User: How can a nanobody grip a surface where exposed tryptophans, prolines and leucines lie among arginines and acidic residues? It has to cover the oily patches while accommodating the charges.

The target is the tRNA methyltransferase TrmO from Betaproteobacteria: MNTPDLNDAFTLRPIGRVRTPWRQLQDCPRGVRGLGEPAWLEIDPAFEDALLGIEQASHLHVLYWLHQAPRQTLRRPTPHDGVLRGVFATRSPQRPNPIGMAVAQRLRREGARLLVSGLDCLDGTPLIDIKPYLPQADCVPGATLAWQPAPVPVPAPAP

The starting nanobody is: QVQLQESGGGLVQAGGSLRLSCAASGSISSNNLRGWYRQAPGKQRELLASILDEGKTIYADSVKDRFTISRDNAKNTVYLQINSLKPEDTAVYYCNSWNLDEPTPDGVYWGQGTQVTVSS

This is the structural model for those sequences.
Amino acid sequence: MNTPDLNDAFTLRPIGRVRTPWRQLQDCPRGVRGLGEPAWLEIDPAFEDALLGIEQASHLHVLYWLHQAPRQTLRRPTPHDGVLRGVFATRSPQRPNPIGMAVAQRLRREGARLLVSGLDCLDGTPLIDIKPYLPQADCVPGATLAWQPAPVPVPAPAP
Amino acid sequence: QVQLQESGGGLVQAGGSLRLSCAASGSISSNNLRGWYRQAPGKQRELLASILDEGKTIYADSVKDRFTISRDNAKNTVYLQINSLKPEDTAVYYCNSWNLDEPTPDGVYWGQGTQVTVSS
């Protein structure tokens, strides 16, 4: 019994929920996750003690559950070029474990609630975990993704 | 309830500037987040800037060089200074307020929008 069986289920316990202005999917900005959108991370009071020292982090990794996403999808066309790719080679919410991931700026703490910018999920989204962004460990400036150009700001569309 | 009124939009030539205003009336919470958004025809609404009651600001990367949000709490008014305007900035500009004490979609109030049109 030294190796976990891959058929075993592992339970994730939500640590809270995300509160956003967005009730419906069409209200969320399309295609750009986490850019400047305001949200509360409401931490379950049972886990509030885990926030000790959180104010020392300007930015957080936020992991959340996309509870409405299909879980049987393994491949789908990528929207921008139509090429069929495996979901692990993309950030599609449709995947075996629909974990959403964003880097958010921490703006304010009010008890067990953290106000952040950079999330664009629906109100009530289950929160899985938060971790501080570690600038020296988490920044990979030389990283590439061959089907995307080097990171540049997305220009405003021409009229 | 809360009502928001945008003003300051209009027709402007490329390279010009506008200052948009958003006055709030009614029972606005002192703990609020005020934001400016825009939506061009056929495009998704996008956040431009937000400002907390104590003055901390958040900017979308696409506009942080040209746009400045500010607020006057005594007048319950937020402003968006938009400089170096380009035809691509043509859109309806909306302001909102989100009640941070009751942080659900029911605590969000939107203005009716003001048109900004940038001619070449």

Reply: Each nanobody variant can be compared with the current lead, initially this sequence. All structures and binding effects here are inferred by computation, not observed. Numbering is sequential along each chain, without an antibody scheme.

User: What about lysine in place of Leu100, serine in place of Pro105 and threonine in place of Asp106, all in the CDR3 loop?

Reply: The combination is predicted to be strongly deleterious. In the lead, Leu100 rests on target Trp40 and Leu115, Pro105 on target Pro21, Arg23 and Asp123, and Asp106 forms a salt bridge with that arginine. The variant cannot be placed reliably, and no single substitution can be blamed.

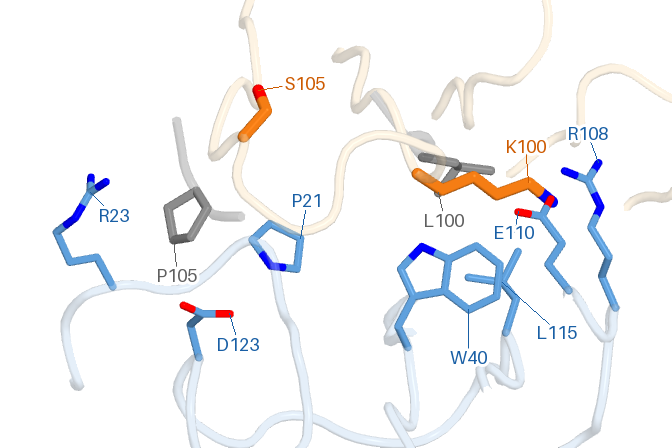
Lysine in place of Leu100 and serine in place of Pro105, overlaid on the lead's pose near target Trp40 and Arg23, with old side chains gray, new ones orange and target residues blue. The close-ups each come from a single predicted structure, whose polar contacts are dashed; a bond that most other predictions lack is treated as absent in the text.

User: And leucine in place of Trp98, also in CDR3?

Reply: That is a far poorer predicted binder. The tryptophan spans target Arg19 to Pro21 and Pro38 to Trp40. Leucine yields no dependable binding geometry, suggesting that the broad ring anchors the interface.

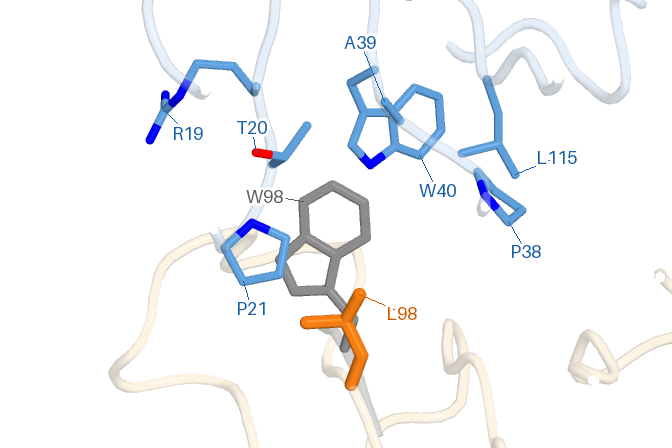
Leucine in place of Trp98, near target Pro21, Pro38 and Trp40.

User: Isoleucine in place of Trp98?

Reply: It is computed to be unfavorable. Isoleucine only grazes target Pro21 and Trp22, and binder Leu100 stops resting on target Trp40. Hydrophobicity alone apparently cannot replace a large, flat surface.

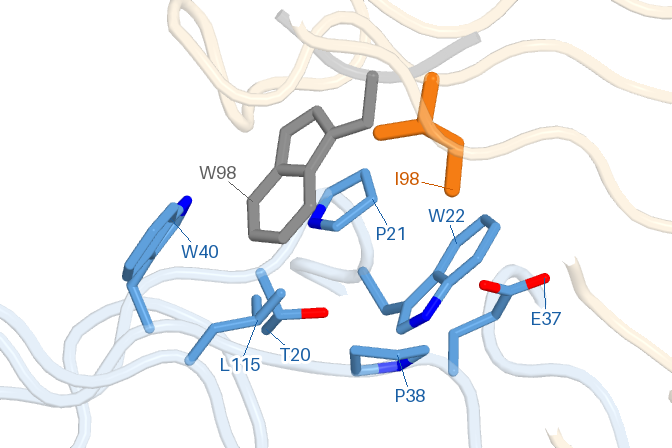
Isoleucine in place of Trp98, near target Pro21 and Trp22.

User: What about valine in place of Leu52 and phenylalanine in place of Asp53 in CDR2, plus leucine in place of Pro105?

Reply: Together they are predicted to be highly deleterious. The lead's Leu52 touches target Arg108 and Leu115, while its Asp53 pairs with that arginine's charge, which phenylalanine cannot do. The variant's placement is uncertain, so the cause stays unresolved.

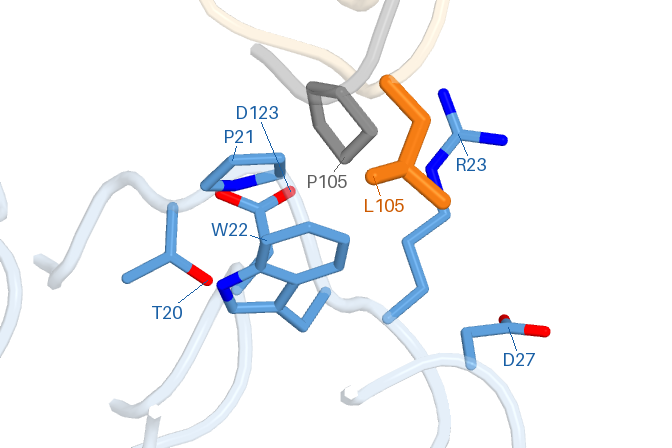
Leucine in place of Pro105, near target Pro21, Arg23 and Asp123.

User: Tryptophan in place of Leu52, lysine in place of Leu100 and methionine in place of Asp101?

Reply: This variant is a poorer predicted binder. The nanobody shifts: Trp52 skims target Leu35 to Glu37, Lys100 meets target Pro38, and Met101 brushes target Trp40 and Arg108. Possible repulsion between binder Asp101 and target Glu110 disappears, but so does binder Asp53's salt bridge.

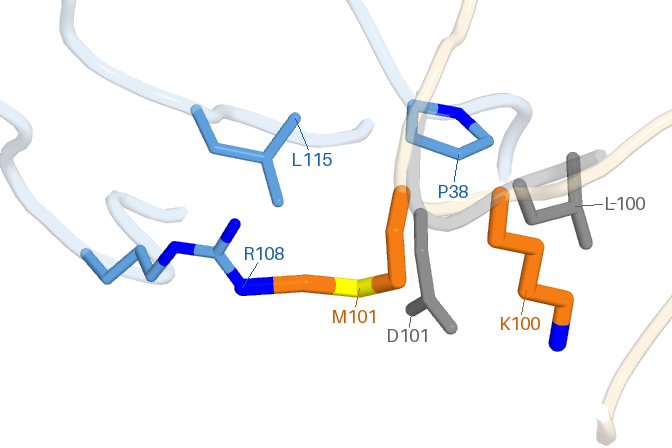
Lysine in place of Leu100 and methionine in place of Asp101, near target Pro38 and Arg108, with the old binder overlaid on the new pose.

User: Serine in place of Thr104, in CDR3?

Reply: It is predicted to be beneficial, and the variant becomes the current lead. Both residues only brush target Arg19, Thr20 and Asp123. Binder Pro103 gains a backbone hydrogen bond to target Arg19, while binder Leu52 leaves target Arg108. Dropping a methyl group may let the loop settle.

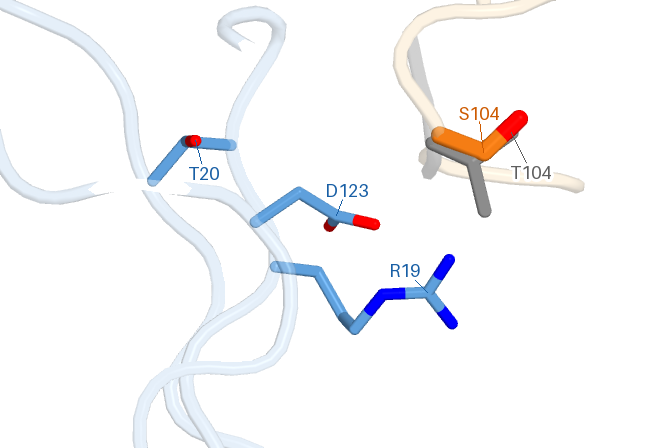
Serine in place of Thr104, near target Arg19, Thr20 and Asp123.

User: Aspartate in place of Ser104?

Reply: That is computed to be very unfavorable. The light local contacts persist, but binder Trp98 loses target Pro38 and Trp40. Repulsion from target Asp123 could be displacing the loop.

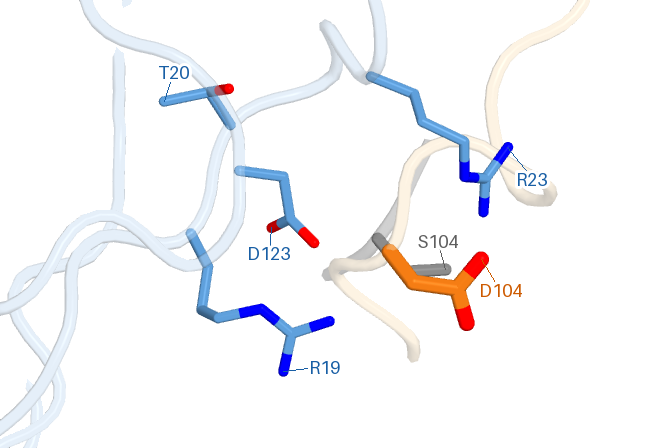
Aspartate in place of Ser104, near target Arg19 and Asp123.

User: Tyrosine in place of Pro105?

Reply: The substitution is predicted to be deleterious. Tyrosine keeps target Pro21 but loses Arg23 and Asp123, and binder Trp98 covers less of its patch. Proline's compact, rigid ring probably fits better.

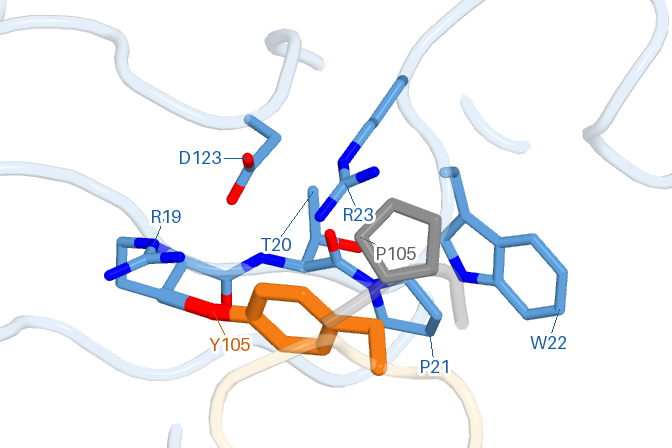
Tyrosine in place of Pro105, near target Pro21 and Arg23.

User: Methionine in place of Leu100?

Reply: This is a better predicted binder and becomes the current lead, retaining Ser104. Like leucine, methionine lies against target Trp40 and Leu115, though the backbone hydrogen bond to Trp40 goes. Among other shifts, binder framework residues Glu46 and Leu47 gain contact with target Arg30. A flexible, nonpolar chain may permit this reseating.

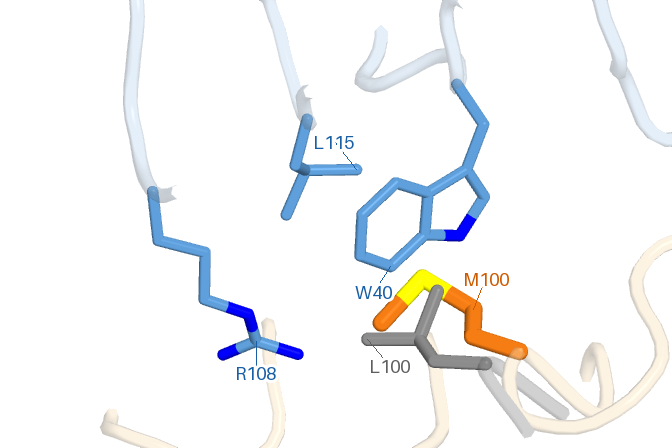
Methionine in place of Leu100, near target Trp40 and Leu115.

User: Arginine in place of Asn31, in CDR1?

Reply: It is computed to be unfavorable. Asparagine hydrogen-bonds to target Arg108 and Glu110. Arginine makes a salt bridge with that glutamate but approaches target Arg108 and Arg113, where repulsion plausibly outweighs the gain.

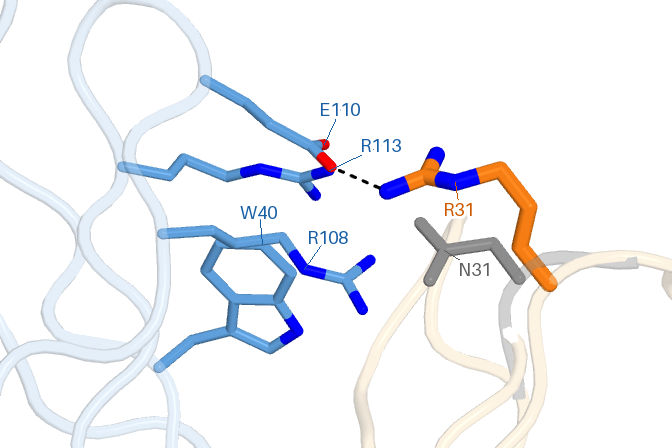
Arginine in place of Asn31, near target Arg108, Glu110 and Arg113.

User: Leucine in place of Ile58 in CDR2, with tyrosine in place of Asp101 and aspartate in place of Ser104?

Reply: That is a much poorer predicted binder. The lead's Ile58 touches target Leu35, Glu37 and Pro38, and its Asp101 has a backbone hydrogen bond to target Arg113. The variant has no trustworthy placement. Binder Asp104, already unfavorable alone, may contribute.

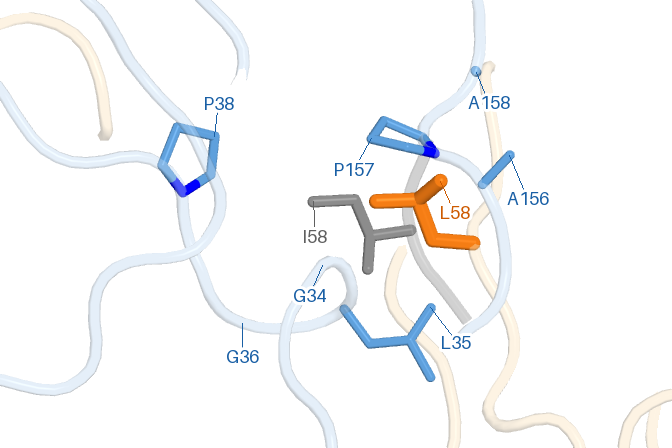
Leucine in place of Ile58, near target Leu35 and Pro38.

User: Glycine in place of Asp53, serine in place of Asp101 and methionine in place of Pro103?

Reply: The set is predicted to be strongly deleterious. Met103 keeps proline's contacts with target Arg19 and Trp40 and adds Glu42 and Arg113. However, Gly53 forfeits the salt bridge to target Arg108, and Ser101 hardly reaches target Arg113. The lost polar interactions may outweigh the added packing.

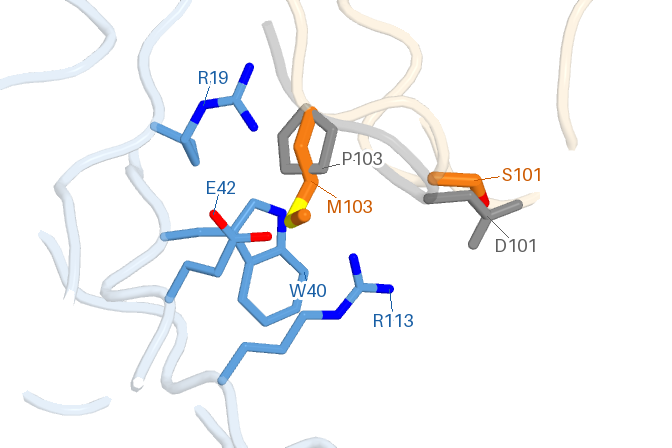
Methionine in place of Pro103 and serine in place of Asp101, near target Trp40 and Arg113.

User: Phenylalanine in place of Trp98?

Reply: It is computed to be highly unfavorable. The smaller ring keeps target Thr20 and Pro21 but loses Arg19 and Trp40. Aromatic character seems insufficient without tryptophan's reach.

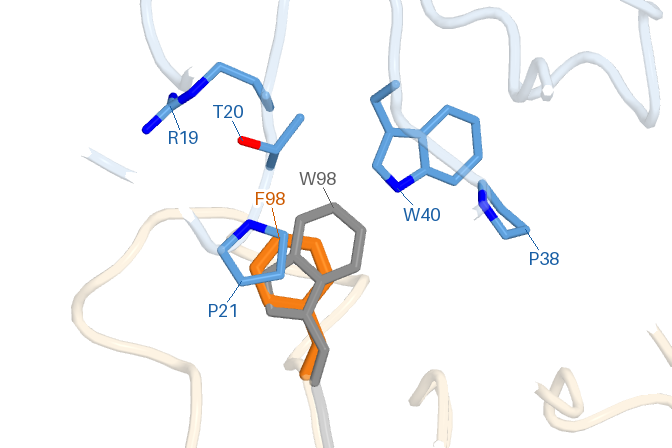
Phenylalanine in place of Trp98, near target Arg19, Pro21 and Trp40.

User: Threonine in place of Asn31, with aspartate in place of Glu54 and tyrosine in place of Lys56 in CDR2?

Reply: They are predicted to be beneficial, and all three join the current lead. Thr31 keeps the hydrogen bond to target Arg108, loses that to Glu110 and touches Trp40. Asp54 preserves a salt bridge to target Arg108. Lysine touches only target Leu107, whereas tyrosine also covers Pro38 and Ser117, hydrogen-bonding to the serine. Broader coverage may offset binder Met100 leaving target Leu115, but no substitution can be credited separately.

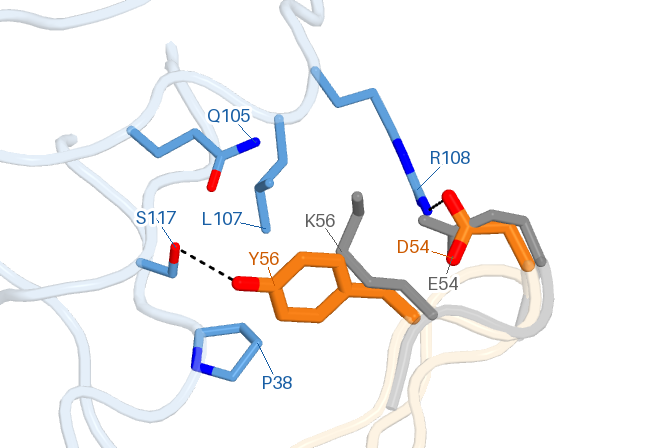
Tyrosine in place of Lys56 and aspartate in place of Glu54, near target Leu107, Arg108 and Ser117.

User: Arginine in place of Trp98, tryptophan in place of Met100 and glutamine in place of Pro105?

Reply: The result is a far poorer predicted binder. It replaces the residues resting on target Arg19 to Pro21, Trp40 and Asp123, and no credible arrangement emerges. Losing binder Trp98 is a likely contributor.

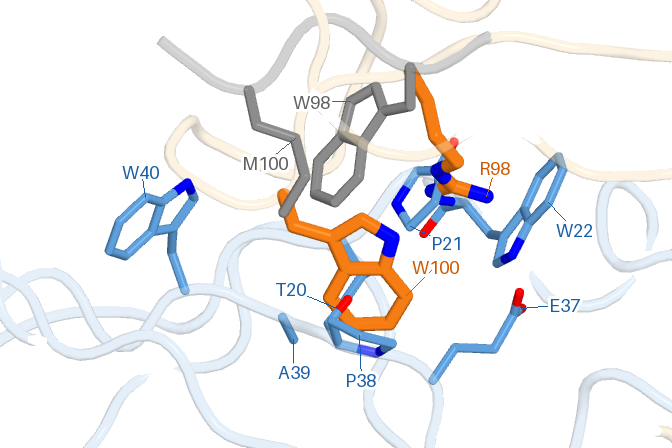
Tryptophan in place of Met100 and arginine in place of Trp98, overlaid on the lead's pose near target Pro21 and Trp40.

User: Threonine in place of Pro105?

Reply: It is predicted to be deleterious. Threonine hydrogen-bonds to target Arg23 and keeps Asp123 but loses Pro21, while binder Pro103 releases target Arg19. As with tyrosine, the loop may miss proline's rigidity.

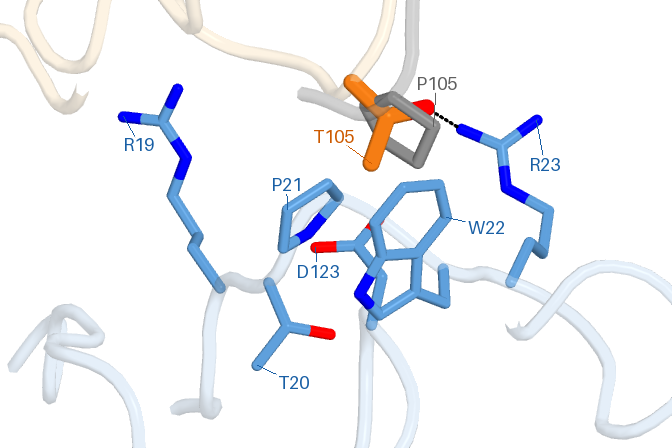
Threonine in place of Pro105, near target Pro21, Arg23 and Asp123.

User: Which design is best overall?

Reply: The lead carrying Thr31, Asp54, Tyr56, Met100 and Ser104 is a far better predicted binder than the start, with a confidently modelled interface.

Its sequence is: QVQLQESGGGLVQAGGSLRLSCAASGSISSTNLRGWYRQAPGKQRELLASILDDGYTIYADSVKDRFTISRDNAKNTVYLQINSLKPEDTAVYYCNSWNMDEPSPDGVYWGQGTQVTVSS

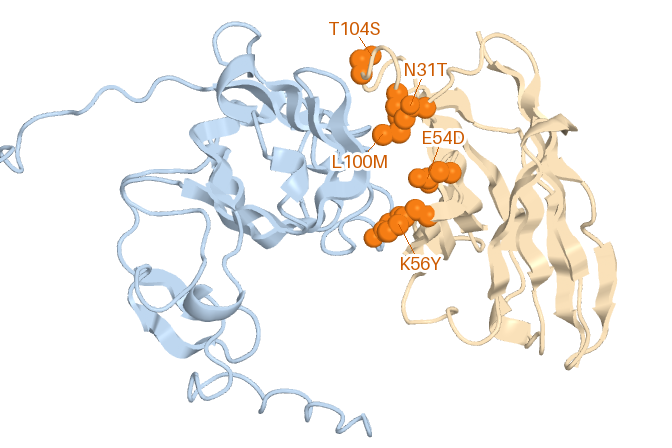
The final complex, with the target pale blue, the binder pale orange and side chains differing from the start as orange spheres.

User: What does this target want from a binder?

Reply: The predictions favor a CDR3 with broad Trp98 over target Arg19 to Pro21, flexible, nonpolar Met100 against target Trp40, small, neutral Ser104, and rigid Pro105 beside target Pro21.

They also favor designs that meet the target's arginines with acidic or neutral polar groups. Binder Asp53, Asp54 and Thr31 engage target Arg108, binder Asp106 pairs with target Arg23, and the framework holds target Arg30. Binder Tyr56 offers a ring and a hydroxyl to target Leu107 and Ser117. These roles rest mainly on modelled contacts and combined substitutions.

In the binder, the predictions argue against shrinking Trp98, replacing Pro105, or putting positive charge at position 31 or negative charge at position 104.